Client: The target is the KH-like domain of the GTPase Der from Clostridium kluyveri: KQIKTGILNDIIGKIVMMKEPPVVGNKRLKIYYVTQIGTKPPTFVFFVNDSKCIHFSYRRYIENQLRDSFDFTGTGIKLEFRERK

The starting antibody Fv is: VH: EVQLVESGGGLVQPGGSLRLSCAASGFTLSGFIMNWVRQAPGKGLEWVGEIMQGIQDITTHYAESVKGRFTISRDDSKNSLYLQMNSLKTEDTAVYYCARQPKGTYDSDSPSDYKMPWGQGTTVTVSS VL: DIVMTQTPLSLSVTPGQPASISCKSSQSLTLGDGYSFLNWVLQKPGQSPQRLIYEGSNRDSGVPDRFSGSGSGTDFTLKISRVEAEDVGVYYCMQDLGLLTFGQGTKLEIK

Here is the predicted structure of the unmutated complex.
């Protein structure tokens, strides 16, 4: 299942607006851009300010919201986080 | 047809300023990551900076060699990209290209989104 | 920064013979189940750069099938099965996993 970048980033934008990422250490996670890099399973790379700012509960929140929005029933999804430096 | 056209190059003295423009046609500039890349005479390609529509704001990043001196901006109403260059040095002498970072296989809305257009380049010469 | 290292930096080839250019990155450019953020760019004399290969091995539209890209992780190769006069120029590998970086370039000349 392939999701267009425009739709994906719009949905992630809404997800972040509904629940702001928590502060981890002295930093809050900032997501610049998300793109899909695979379909078997669906795999998404999130380009971020600091990959160490990702709280596991926020990762789970993103995953649940993506499943809700795009119906990934019967398939695991992978989230990868990479620093944009 | 997807095209990028740079303009605004010229001769400038060290310490001076210059603003480059890149006009885009055939695609909406704000939907892509856009890059400035330069090439000094006889040298290879050097990345200068990028601008993207981030999820919540417009985001820019710069090469360390130009950080604090160069600013990338865009005007969505004109579908144009700009590079403001201040405090120019002789080392900034180069041909400057704008280039579109294409979308990947799983990411594109149309076949043209895979293309990586480069402009023809505009020459900046910094000398006394 | 992801450092890209090309070898050789210069290549002189008899027409009709093969050519091979290596690109090594300071960190893996491959994510997921084989998605590679590696591109090959050609700059012909007097021209602006143009991309030949994306995602490690996919030819851009209009690129002859004598050009092929291969590799994964940190090691990538561009091959030209039969060099023609129109292939002269400088070849760069370029990564787009992070902020764009380029190899030093490989100048291809006809012997």
């Amino acid at each position: 299942k392939q999701i267009k970048t425009g739709i994906l980033n719009d949905i992630i934008g809404k997800i972040v607006m509904m629940k702001e990422p928590p502060v981890v250490g002295n930093k809050r996670l900032k997501i610049y851009y998300v793109t899909q890099i695979g379909t078997k399973p669906p795999t998404f790379v999130f380009f971020v300010n600091d990959s160490k700012c990702i709280h596991f509960s926020y990762r789970r929140y993103i995953e649940n919201q993506l499943r809700d929005s795009f119906d990934f029933t019967g398939t695991g999804i992978k989230l990868e986080f990479r620093e944009r430096k | 047809e997807v095209q990028l056209v740079e303009s605004g190059g010229g001769l400038v003295q060290p310490g001076g300023s210059l603003r480059l423009s890149c006009a885009a046609s055939g695609f909406t500039l704000s939907g892509f990551i856009m890059n400035w890349v330069r090439q000094a005479p006889g040298k290879g390609l050097e990345w200068v900076g990028e601008i993207m529509q981030g999820i919540q704001d417009i985001t820019t990043h710069y090469a360390e060699s130009v950080k604090g001196r160069f600013t990338i901006s865009r005007d969505d109403s004109k579908n144009s990209l700009y590079l403001q260059m201040n405090s120019l040095k002789t080392e900034d002498t180069a041909v400057y290209y704008c280039a579109r970072q294409p979308k990947g296989t799983y990411d594109s809305d149309s076949p043209s989104d895979y293309k990586m257009p480069w402009g023809q380049g505009t020459t900046v010469t910094v000398s006394s | 920064d992801i450092v890209m290292t090309q070898t050789p930096l210069s290549l002189s080839v008899t027409p009709g013979q093969p050519a091979s250019i290596s690109c090594k990155s300071s960190q893996s450019l491959t994510l997921g189940d084989g998605y590679s953020f590696l591109n090959w760019v050609l700059q012909k004399p007097g021209q602006s750069p143009q991309r030949l290969i994306y995602e490690g091995s996919n030819r851009d539209s209009g690129v002859p099938d004598r050009f092929s890209g291969s590799g994964s992780g940190t090691d990538f190769t561009l091959k030209i099965s039969r060099v023609e006069a129109e292939d002269v120029g400088v070849y760069y590998c370029m990564q787009d996993l992070g902020l764009l970086t380029f190899g030093q370039g490989t100048k291809l000349e006809i012997k």

Where is the site?

Consultant: It spans target strand residues such as Y32, Y33, I37 and F47, a helix bearing T5 and I12, and the basic tail at R84 and K85. Numbering is sequential along each chain, not by an antibody scheme. All structures and outcomes here are computed, not measured.

Client: Briefly, what do light-chain D33E and G98Q do to binding?

Consultant: They have essentially no predicted effect. Light-chain D33 only grazes target I37, G38 and K40, while the longer glutamate forms a salt bridge with target K78. Light-chain Q98, like the glycine, merely brushes the target's tail, and light-chain F37 loses target I37. The starting design remains the running best.

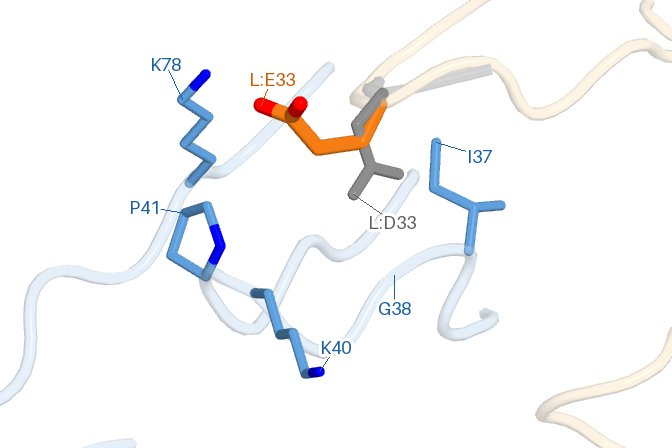
Light-chain D33E, old side chain gray and new orange, with target I37, K40 and K78 in blue. Each close-up shows one of several predicted models, with close polar atoms joined by dashes; some don't hold up in repeat predictions, and the text doesn't count them.

Client: How does a design with heavy-chain P111E and light-chain G98Q compare with the running best?

Consultant: It is predicted to bind more weakly. Heavy-chain position 111 has no stable target contact either way. Light-chain Q98 gains a hydrogen bond to the target E83 backbone, but packing on target R84, R82 and I37 is lost elsewhere, which may outweigh the gains. Neither substitution stays.

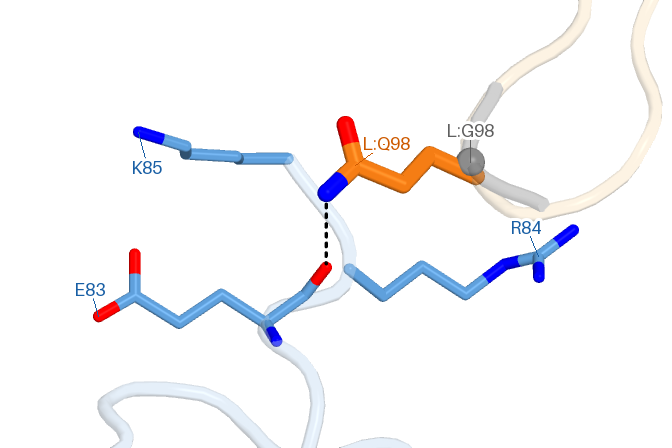
Light-chain G98Q with target E83, R84 and K85.

Client: Heavy-chain E50S, I55Y and D107F: good idea or bad?

Consultant: Bad idea; predicted binding drops sharply. In the running best, heavy-chain E50 pairs with target R84, heavy-chain I55 nestles against target N9, I12, I31 and Y32, and heavy-chain D107 hydrogen-bonds to target T5 and T35. The new design has no reliable placement. Lost polar partners and crowding by tyrosine are plausible causes, but cannot be separated.

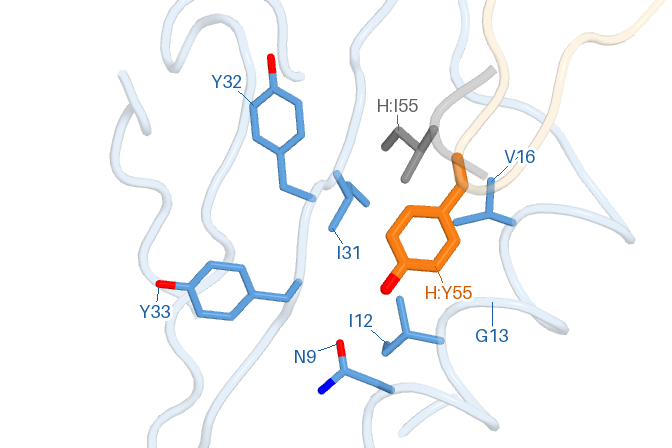
Heavy-chain I55Y with target N9, I12, I31 and Y32, the old binder overlaid on the new pose.

Client: With light-chain L31V, D33Y and L97E, would the binder hold on more firmly?

Consultant: No, about as firmly as before in the predictions, so none is kept. The smaller valine retains target I37 and R82 but loses V45. The tyrosine rests against target P41, and the glutamate turns a marginal contact into a salt bridge with target R82. Gains and losses may cancel.

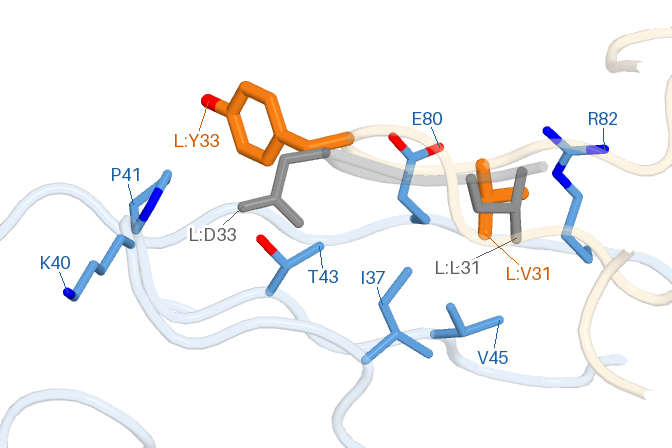
Light-chain L31V and D33Y with target I37, P41, V45 and R82.

Client: Is light-chain G98Q alone worth pursuing?

Consultant: No, it is predicted to bind worse. Glycine skims target R84, and glutamine only skims E83 through K85. Hydrogen bonds even appear elsewhere, so the contacts do not explain the decline. Perhaps this loop benefits from glycine's backbone freedom.

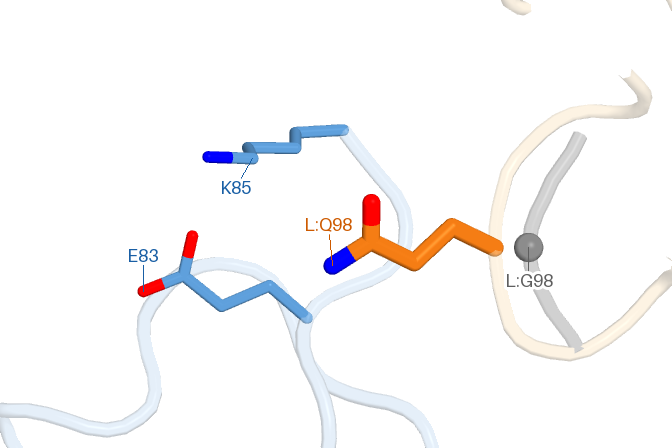
Light-chain G98Q with target E83 and K85.

Client: Give me a call on heavy-chain Y106S with light-chain D33E and F37Y: keep, cut or indifferent?

Consultant: Keep; predicted binding improves, making this the running best. Heavy-chain Y106 lies across target Q2 and Q36 through T39, whereas serine retains only Q2. Light-chain E33 just grazes target K40, and light-chain Y37 keeps target F47 but gives up I37. Thinner contacts do not explain a gain. Removing the bulky heavy-chain ring might let the loops settle, but no substitution can take sole credit.

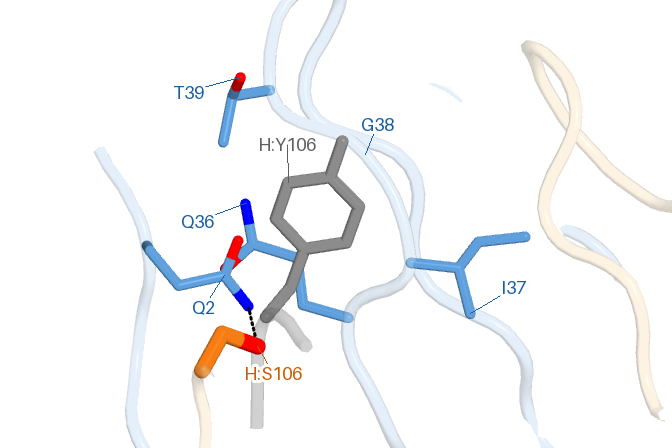
Heavy-chain Y106S with target Q2 and Q36 through T39.

Client: Briefly, what does light-chain G98Q do to binding on this new background?

Consultant: It greatly impairs predicted binding. The glycine sits lightly against target R84 and K85; with glutamine, no dependable pose emerges. As the only substitution, it suggests that a side chain here is hard to accommodate.

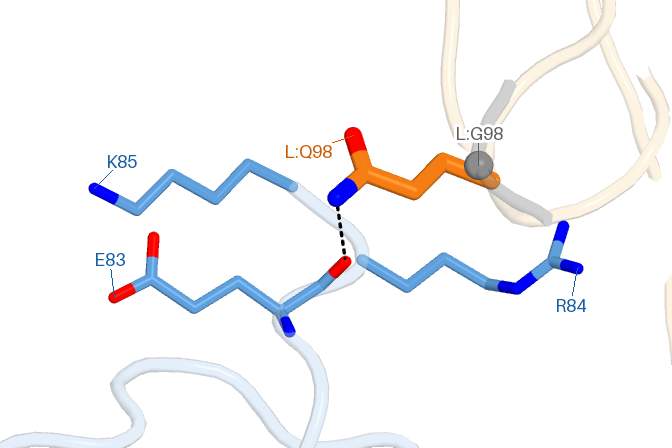
Light-chain G98Q with target E83 through K85.

Client: Describe how light-chain S36T plus G98Q binds compared with the running best.

Consultant: It is expected to bind more weakly, so both are dropped. Neither serine nor threonine at light-chain 36 steadily touches the target. Light-chain Q98 hydrogen-bonds to the target K85 backbone, but neighboring light-chain L99 loses its own backbone bond to K85, possibly a poor exchange.

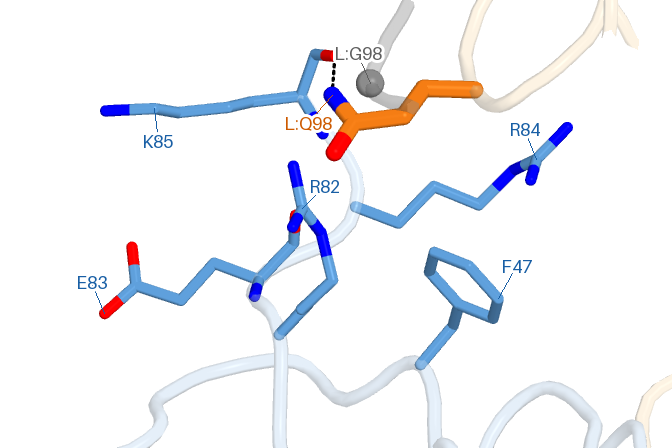
Light-chain G98Q with target F47 and R82 through K85.

Client: Light-chain Y35H: good idea or bad?

Consultant: Good idea; predicted affinity rises, and this becomes the running best. Tyrosine presses against target I37, while histidine only brushes it, so that contact does not explain the gain. However, light-chain E33 now hydrogen-bonds to target I37 and T39. The smaller ring may let its loop sit closer to that stretch.

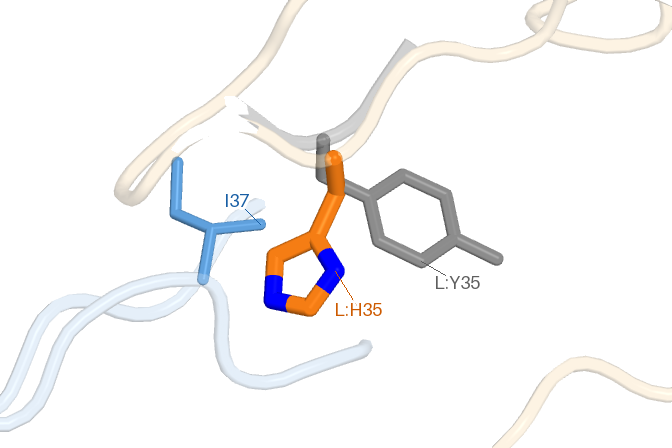
Light-chain Y35H with target I37, the old binder overlaid on the new pose.

Client: Would light-chain E33D give a firmer hold?

Consultant: No, the modelled hold is less firm, so glutamate stays. Both residues bond backbone to backbone with target I37, but aspartate loses the packing against target G38 and the hydrogen bonds to T39. The charge is unchanged, so glutamate's extra reach probably matters.

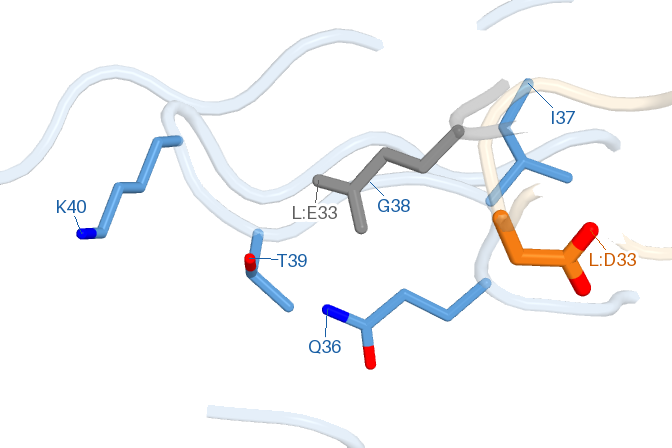
Light-chain E33D with target Q36 through K40.

Client: Is light-chain Q27Y with G98Q worth pursuing?

Consultant: No, its predicted binding is far worse. Tyrosine preserves the hydrogen bond to target R82, and light-chain Q98 engages target K85 more than glycine does. Yet heavy-chain M52, I55 and Q56 lose contacts with target Y32, Y33 and I31, respectively. A local gain may unsettle the other chain.

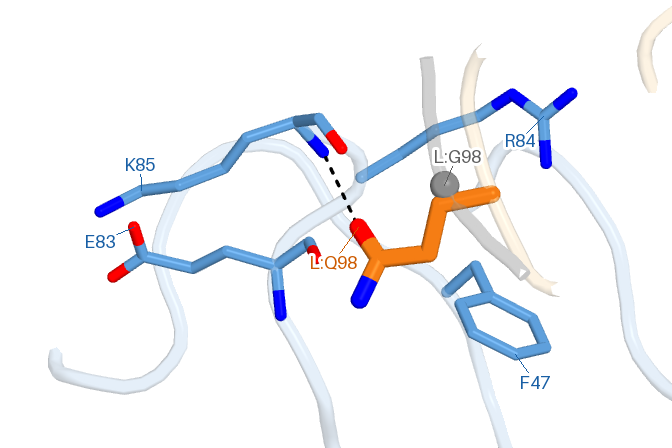
Light-chain G98Q with target F47, R84 and K85.

Client: Keep, cut or indifferent: heavy-chain I33W and Q56D with light-chain E33Y?

Consultant: Cut; computed binding worsens greatly. In the running best, heavy-chain I33 hardly reaches target R84, heavy-chain Q56 touches target V16 and bonds to the I31 backbone, and light-chain E33 grips target I37 through T39. The new pose is too uncertain to assign contacts or single out a cause.

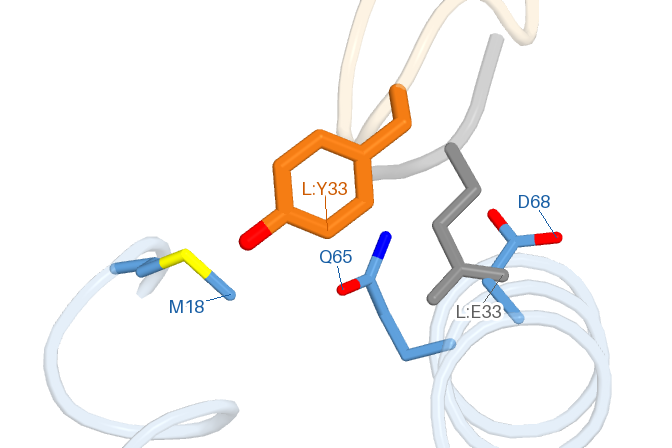
Light-chain E33Y with target M18, Q65 and D68, the old binder overlaid on the new pose.

Client: Briefly, heavy-chain Q56D with light-chain E33V?

Consultant: They severely impair predicted binding and are discarded. Again there is no trustworthy pose. Aspartate is shorter than glutamine and lacks its hydrogen-bond donor, while valine has no polar side chain to offer target T39. Either could be responsible.

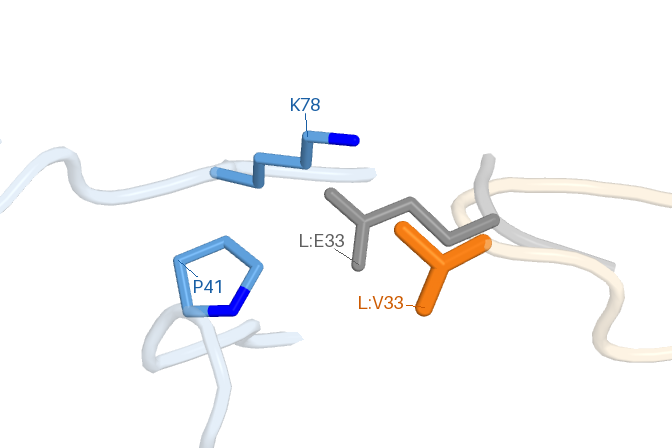
Light-chain E33V with target P41 and K78, the old binder overlaid on the new pose.

Client: How does heavy-chain Q101T with T105P compare with the running best?

Consultant: It is predicted to bind more tightly, and both are kept. Heavy-chain position 101 gives up a faint contact with target R84, while proline packs against target T35, where the old threonine has no steady partner. Heavy-chain I55 trades packing on target Y32 and Y33 for V16 and a backbone bond to I31. Proline may stiffen the loop helpfully, though its effect is not isolated.

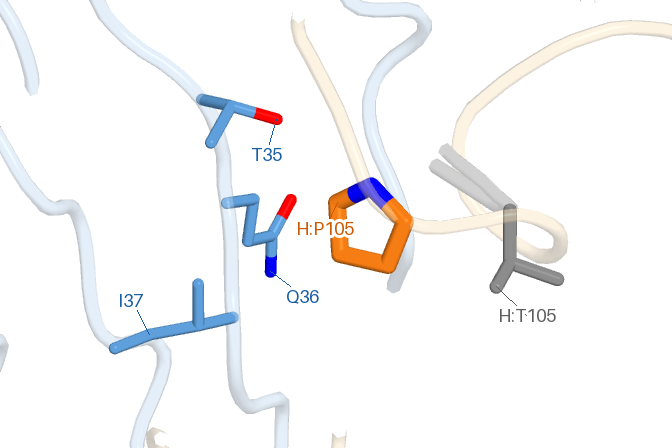
Heavy-chain T105P with target T35, Q36 and I37, the old binder overlaid on the new pose.

Client: Which design is best overall?

Consultant: That one, with a confidently modelled interface and far better predicted binding than the start. It carries heavy-chain Q101T, T105P and Y106S, and light-chain D33E, Y35H and F37Y: VH: EVQLVESGGGLVQPGGSLRLSCAASGFTLSGFIMNWVRQAPGKGLEWVGEIMQGIQDITTHYAESVKGRFTISRDDSKNSLYLQMNSLKTEDTAVYYCARTPKGPSDSDSPSDYKMPWGQGTTVTVSS VL: DIVMTQTPLSLSVTPGQPASISCKSSQSLTLGEGHSYLNWVLQKPGQSPQRLIYEGSNRDSGVPDRFSGSGSGTDFTLKISRVEAEDVGVYYCMQDLGLLTFGQGTKLEIK

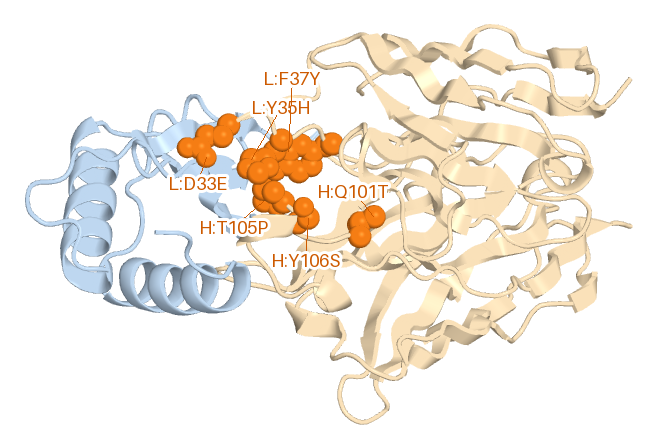
The final complex, target pale blue and binder pale orange, with side chains that differ from the start as orange spheres.

Client: What does this target want from a binder?

Consultant: On the heavy chain, the predictions favor a design with acidic E50 and D57 facing target R84 and K30, aliphatic I55 against target I12 and V16, and the amide Q56 at the target I31 backbone. Compact heavy-chain P105 meets target T35, and polar heavy-chain S108 and D109 bond to target T5.

On the light chain, they favor glutamate over aspartate at 33, reaching target T39, and histidine over tyrosine at 35. Leucines at 31, 97 and 99 cover target I37, F47 and the tail, with glycine at 98.

They argue against light-chain G98Q, which is at best neutral in combination, and against replacing several of these anchors at once. Added bulk or an extra hydrogen bond does not by itself improve predicted binding.